Antibody Fv designs against a MarR family regulator

The target is Transcriptional regulator MarR family Cinnamoyl ester hydrolase, from Lactobacillales.

Target (residues unprefixed): MDQECGVSKVMDIFGGKWKLKILWIICNHEGIRFNQLRREVNGITNVMLTRSLELLMEHNLVIRKDFQTIPPHVEYYLTKKGEDLVPFMQQLDLWGRENL

Starting Fv (heavy H: and light L:, each numbered sequentially): VH: QVQLTESGPGLVAPSQSLSITCTVSGFSPTSSWDHWVRQPPGKGLEWLVVILENGYSEYNSALKSRLSISKDNSKSQVFLKMNSLQTDDTAMYYCARGTSPAYWGQGTTLTVSS VL: DIELTQSPATLSVTPGDSVSLSCRASQSIRNLLHWYQQKSHESPRLLIKYASTLESGIPSRFSGSGSGTDFTLSINSVETEDFGMYFCQQDSKLLLTFGGGTKLEIK

The two are predicted to dock like this:
Amino acid sequence: MDQECGVSKVMDIFGGKWKLKILWIICNHEGIRFNQLRREVNGITNVMLTRSLELLMEHNLVIRKDFQTIPPHVEYYLTKKGEDLVPFMQQLDLWGRENL
Amino acid sequence: QVQLTESGPGLVAPSQSLSITCTVSGFSPTSSWDHWVRQPPGKGLEWLVVILENGYSEYNSALKSRLSISKDNSKSQVFLKMNSLQTDDTAMYYCARGTSPAYWGQGTTLTVSS
Amino acid sequence: DIELTQSPATLSVTPGDSVSLSCRASQSIRNLLHWYQQKSHESPRLLIKYASTLESGIPSRFSGSGSGTDFTLSINSVETEDFGMYFCQQDSKLLLTFGGGTKLEIK
């Protein structure tokens, strides 16, 4: 394992189909709820979204805010650490729109 | 049923450090966010910091360089440290629990004076 | 940073009057605004959460309204126990801020 490579460390978190896309959607819609997030991540199942959010929260990129109401209300937000990634995701989005 | 109790030094000289402890007792229904909030005499409330159950924390940006928070879940304690105290840090310090905190301690007074 | 501006700073009333307290946010916070009461030498007490939801154990004479940037706490028929400080608080992001407070005092 190349432990000096920052891109490799990033891929350890974001290697996979869903997590970077999920983070990007939360960035553009902070306070998004689970079902809306699932609809915007085309093709993801409830199980895969749950697992992906758990991993993003484990890495402190996303927080889950439970409003503790009846009926239940839960929202997802970026942490400050997650917000630090926004400029890079914006550049990836621009590059992807122009080149792919 | 959640009860929060703050304990601290009371009187501290300028330039020294504050260490205060919040002890949480009683039944807590779910994982909870713990906050520190202060109130100078005769003034409003100022939020300082939050710590989540897993230890992740975020700080009031104006005070971030002087604050640190930690917790010991096995003892149900939350710790606040503040460095480089000045006289305008004199205040009542509260701990509080909840996302919109509904549970508050009675507070502990800090006086910063030479 | 989101600023909360409360007005008036002081409100003098006679018991039995109905009153409204204002809180204005510097940017939209949806309904993520909460109201606290603080009596002399006491900790803050949560009254209203999420703009309009009454906290358990709070008398029904308290109510809240508003969304976006403008919020109101109303007390229908003020009782002598209601005098004290009232603060609004927002948590639209992880950072919390409080308004400067409104003192409700006897005329």

Every structure and outcome here reflects a computer's prediction of the interface, not a laboratory measurement.

1. The first design applies H:E58Q and L:R30V/L32W/Y50I to the starting Fv, the current lead. H:E58 hydrogen-bonds to the K80 backbone, L:R30 engages E75 and Y77, and L:L32 and L:Y50 lie against F67. Predicted affinity falls sharply, and no reliable pose emerges. Valine cannot replace arginine's salt bridge to E75, and reshaping both neighbors of F67 may add to the damage.

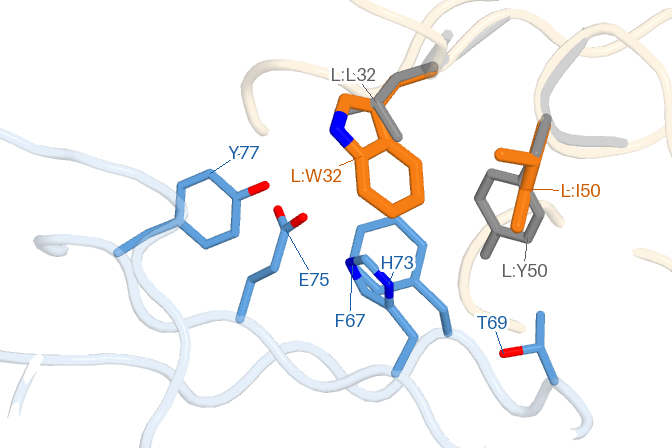
L:L32W/Y50I overlaid on the starting pose near F67, T69 and E75, with old side chains gray, new ones orange and target residues blue. These views use one predicted model apiece and draw its polar contacts as dashes; the text counts only contacts that most of the models share.

2. In H:Y56S with L:K49S/S92D/K93E, the original H:Y56 rests on N60 and T79, L:K93 pairs with E30, L:S92 grazes Y77, and framework L:K49 has no lasting contact. The design scores far below the lead. Its placement is uncertain, but two new carboxylates near E30 plausibly turn attraction into repulsion.

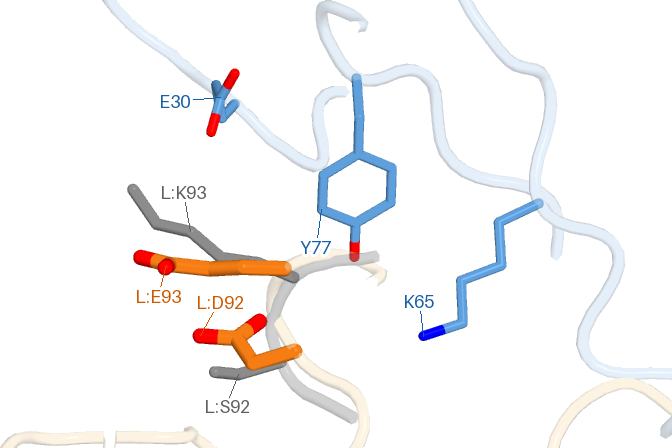
L:S92D/K93E overlaid on the starting pose near E30, K65 and Y77.

3. L:D91Y/S92F replaces an aspartate that holds K65 by a salt bridge and a backbone hydrogen bond, along with the serine beside Y77. The modelled interaction gets much weaker, with no dependable binding mode. Two aromatic rings may be too bulky for this stretch of CDR-L3.

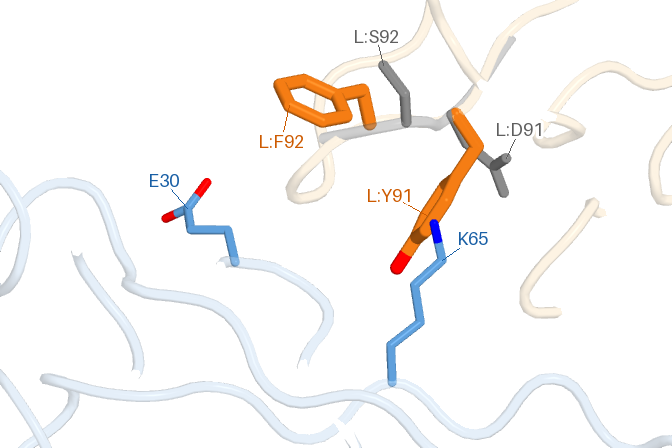
L:D91Y/S92F overlaid on the starting pose near E30 and K65.

4. L:L32K/Y50F alters two residues that pack against F67; L:Y50 also touches T69 and hydrogen-bonds to the F67 backbone. This design is expected to be a weaker binder. Packing survives and L:K32 gains a salt bridge to E75, but phenylalanine lacks the hydrogen bond. That loss, or a charge beside the F67 ring, may outweigh the new pairing.

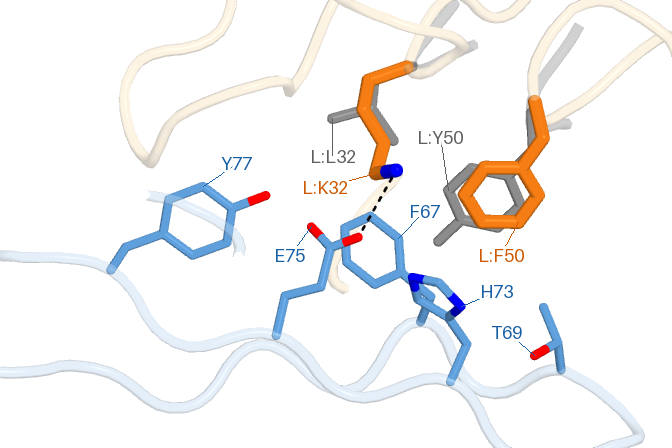
L:L32K/Y50F near F67, T69 and E75.

5. H:W33F/E53D shrinks the CDR-H1 tryptophan lying on I63 and K65 and shortens a glutamate with no steady partner. By the score it is far inferior, and its pose is unresolved. The smaller ring probably covers I63 less well.

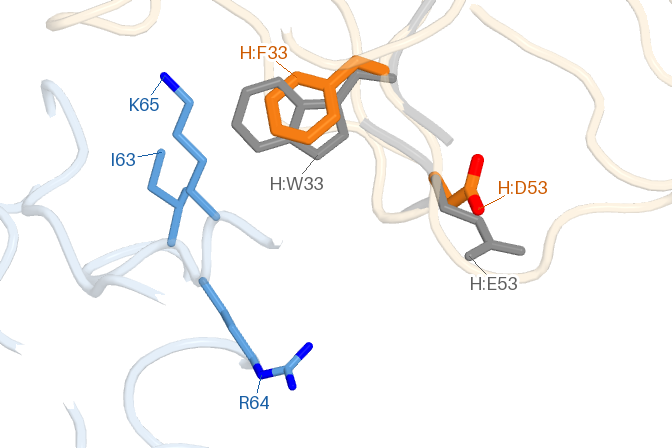
H:W33F/E53D overlaid on the starting pose near I63, R64 and K65.

6. Next comes H:L52M/N54L/Y56H with L:K49Y. In the lead, H:L52 brushes I63, H:N54 hydrogen-bonds to N60, H:Y56 spans N60, T79 and the K80 backbone, and L:K49 is unengaged. Predicted affinity falls steeply, leaving no trustworthy pose. Leucine's side chain cannot hydrogen-bond and histidine has less reach than tyrosine, so CDR-H2 may lose its hold around N60.

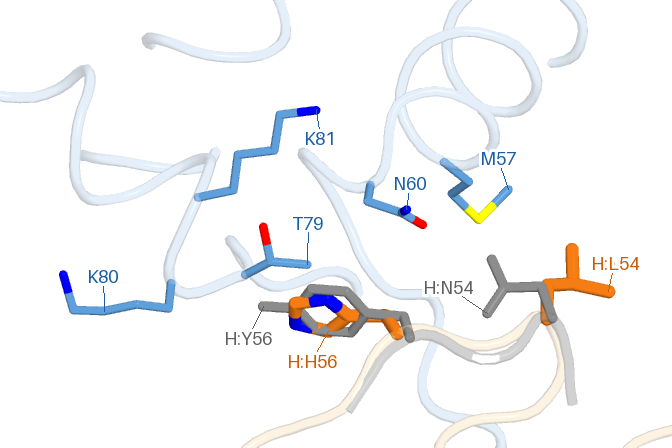
H:N54L/Y56H overlaid on the starting pose near N60, T79 and K80.

7. H:S57A/T99S changes a noncontacting serine and a CDR-H3 threonine that packs against K65 and hydrogen-bonds to the D66 backbone. Predicted affinity rises, and this becomes the current lead. Neither new residue holds a steady contact, and H:W33 loses its packing on K65, so the contacts do not explain the gain.

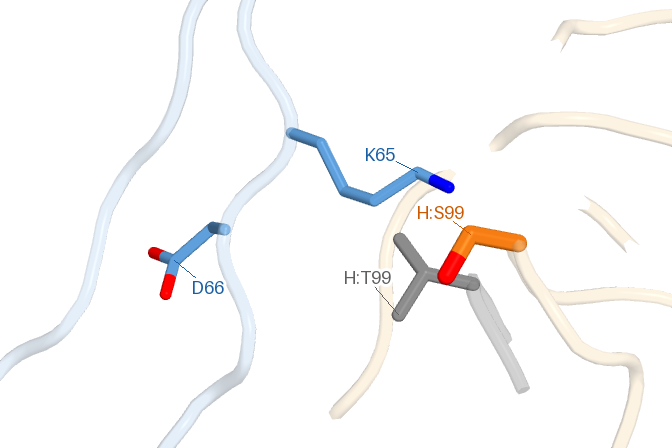
H:T99S near K65 and D66.

8. H:T30W/Y56R/E58V with L:Y50F replaces residues touching Q68, N60 and T79, K80, and F67, respectively. The design scores far below the current lead and cannot be placed with confidence. Adding arginine and removing glutamate makes CDR-H2 more positive, which likely suits the neighboring K80 and K81 poorly.

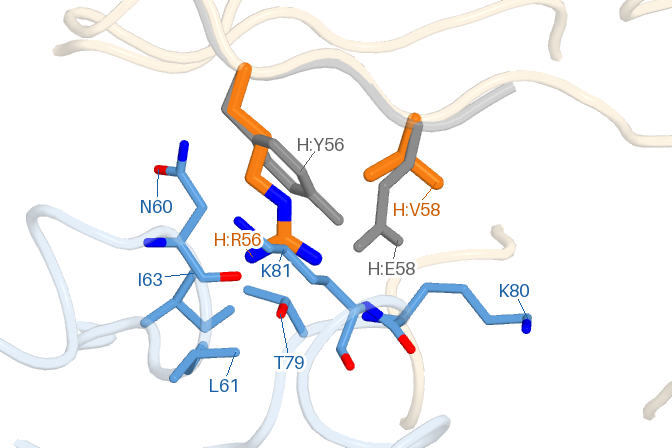
H:Y56R/E58V overlaid on the lead's pose near N60, T79, K80 and K81.

9. H:Y56F with L:K93I removes the hydroxyl from the ring on N60 and T79, and the charge that pairs with E30 and E83. A much weaker binder is expected. H:F56 keeps its packing and adds I63, while L:I93 lies against Y77; elsewhere some contacts form, and H:E58 stops packing on K80. The lost salt bridges are a likely cost, though the hydroxyl may matter too.

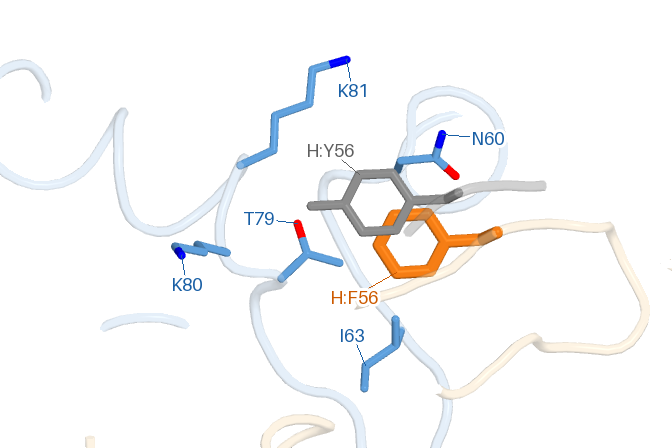
H:Y56F near N60, I63, T79 and K80.

10. H:E53D/S100G trims two residues, in CDR-H2 and CDR-H3, that have no regular target contact. The modelled interaction gets stronger, and both substitutions enter the current lead. Neither new residue engages the target, so any benefit is presumably indirect, perhaps through loop shape. Tolerance of H:E53D here points to H:W33F as the liability in design 5.

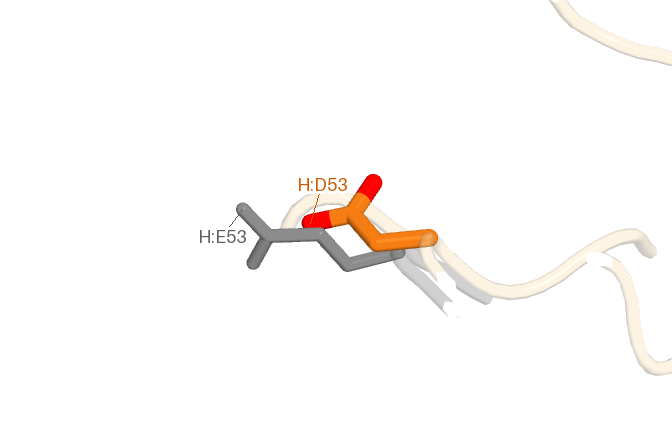
H:E53D, with no target residue close enough to draw.

11. H:N54S with L:Y50S places serine at the hydrogen bond to N60 and at the ring resting on F67. Predicted affinity falls a long way. H:S54 preserves the hydrogen bond, whereas L:S50 scarcely reaches F67, making lost aromatic packing the likelier cause.

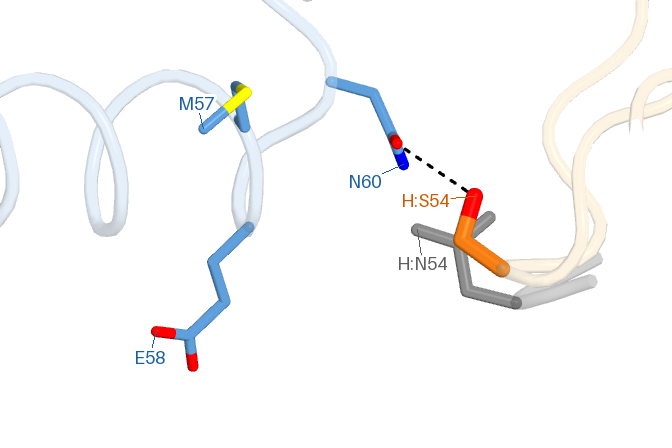
H:N54S near target residues M57, E58 and N60.

12. H:Y56K with L:Y50K exchanges two tyrosines for lysines. The first now lies on N60, T79 and K81 and hydrogen-bonds to the K81 backbone; the second meets F67. The result is far inferior by the score, with no settled pose. Flexible cations probably substitute poorly for flat rings, especially beside K80 and K81.

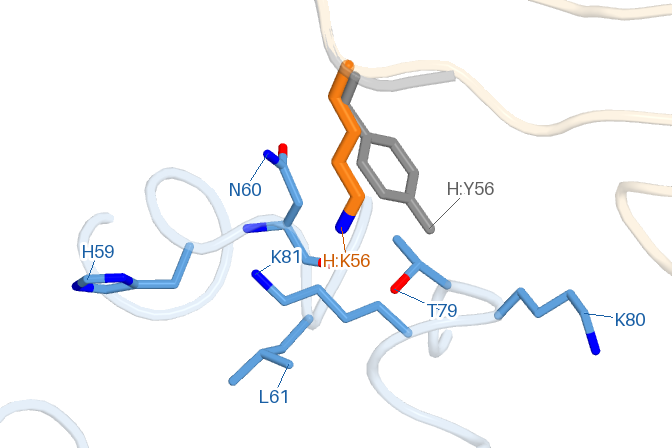
H:Y56K overlaid on the lead's pose near N60, T79, K80 and K81.

13. H:S31Q accompanies L:R30S/Y50R/K93T. H:S31 is unengaged, L:R30 binds E75 and Y77, L:Y50 covers F67, and L:K93 reaches E30, E83, Y77 and the L78 backbone. The modelled interaction gets far weaker and its geometry is uncertain. Short neutral side chains cannot bridge to the three glutamates, which probably contributes.

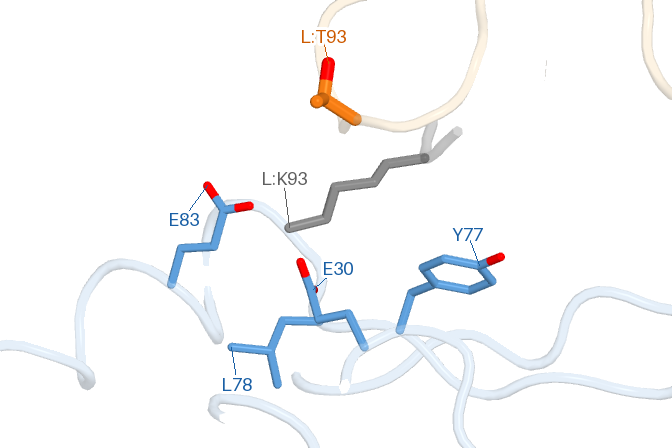
L:K93T overlaid on the lead's pose near E30, Y77, L78 and E83.

14. H:N54I/Y56S replaces the asparagine bonded to N60 and the tyrosine spanning N60, T79 and K81. It scores far below the current lead, without a credible pose. Losing both a polar partner and a broad ring likely leaves this patch poorly held.

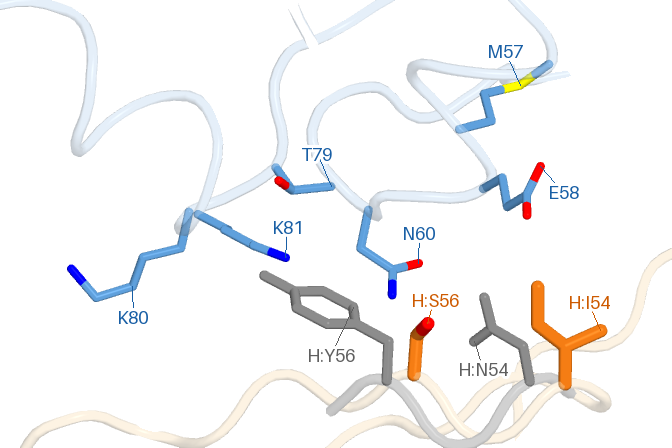
H:N54I/Y56S overlaid on the lead's pose near N60, T79 and K81.

15. H:G98Q/P101V changes two CDR-H3 residues that lack steady contacts. Predicted affinity is about unchanged, and the current lead stays. H:Q98 just brushes K65, H:V101 remains unengaged, and L:Y50 regains its hydrogen bond to the F67 backbone, apparently with little net effect.

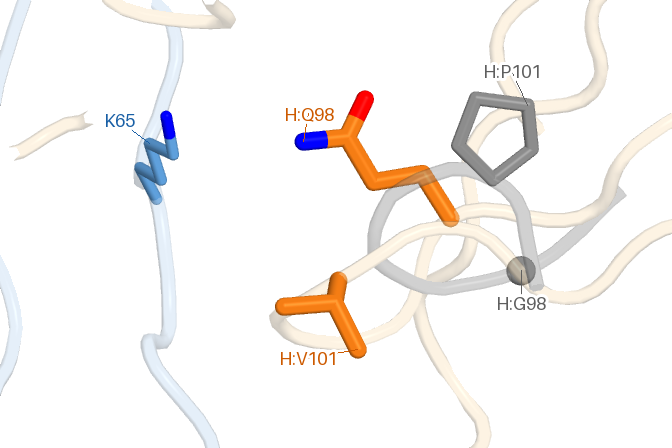
H:G98Q/P101V near K65.

16. H:T30L with L:L94V alters a threonine grazing Q68 and a leucine packed against I63. The design is expected to be a much weaker binder. H:L30 has no lasting contact, while L:V94 still meets I63, as H:L52 and H:Y56 now do. However, H:Y56 loses K81 and L:K93 loses E83, suggesting that the Fv shifts, perhaps to accommodate the shorter valine.

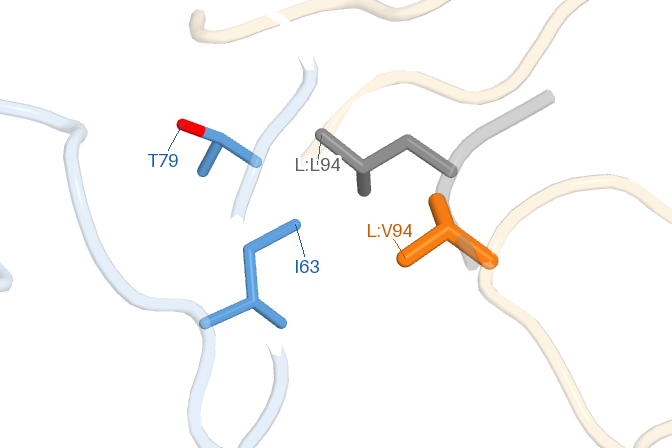
L:L94V near I63 and T79.

17. H:G98Q/P101V returns with L:S92G/L95T. Of the original residues, only L:S92 touches the target, lightly at Y77. This design scores above the current lead and replaces it. The L:G92 backbone hydrogen-bonds to K65, while L:D91 gives up both its bonds to that lysine and L:T95 stays unengaged. H:W33 regains K65 packing, and L:Y50 its hydrogen bond. Since the heavy-chain pair alone was neutral, the light-chain pair appears to make the difference, possibly because glycine lets the backbone turn toward K65.

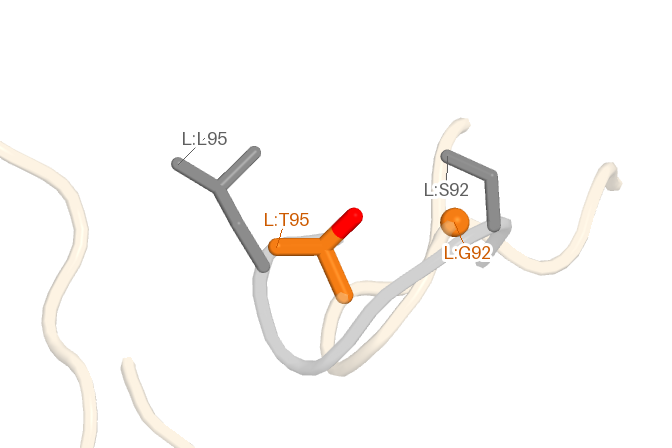
L:S92G/L95T, with no target residue close enough to draw.

Design 17 is the best overall and is expected to be a far stronger binder than the start, with a confidently predicted interface. It carries H:E53D/S57A/G98Q/T99S/S100G/P101V and L:S92G/L95T.

Final Fv: VH: QVQLTESGPGLVAPSQSLSITCTVSGFSPTSSWDHWVRQPPGKGLEWLVVILDNGYAEYNSALKSRLSISKDNSKSQVFLKMNSLQTDDTAMYYCARQSGVAYWGQGTTLTVSS VL: DIELTQSPATLSVTPGDSVSLSCRASQSIRNLLHWYQQKSHESPRLLIKYASTLESGIPSRFSGSGSGTDFTLSINSVETEDFGMYFCQQDGKLTLTFGGGTKLEIK

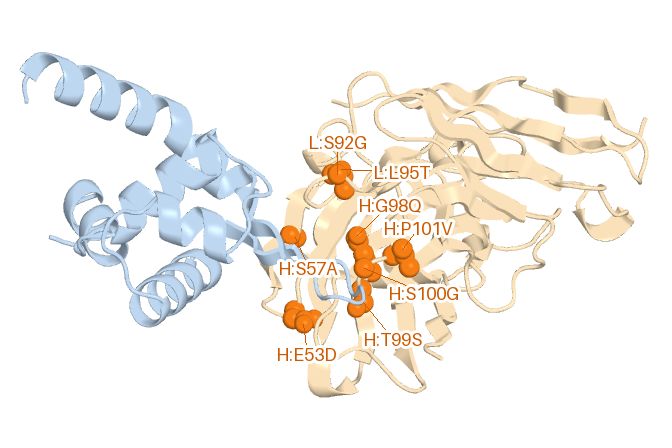
The final complex, with the target pale blue, the binder pale orange and side chains differing from the start as orange spheres.

The predictions favor large aromatics at three sites: H:W33 over I63 and K65, H:Y56 across N60, T79 and K81, and L:Y50 against F67 and T69. Leucines at L:32 and L:94 complete the packing on F67 and I63. Long cations suit the acidic sites, with L:R30 facing E75 and L:K93 facing E30 and E83. A small polar residue at H:54 serves N60, and H:E58 meets K80. K65 can be satisfied by a backbone hydrogen bond from L:G92, without a salt bridge.

The predictions disfavor smaller or charged replacements for the aromatics, added positive charge near K80 and K81, loss or reversal of the light-chain cations, and bulk at L:91 and L:92. Because substitutions came in groups, these preferences are inferred. The gains come from keeping the main contact residues and adjusting the loop positions around them, often to smaller side chains.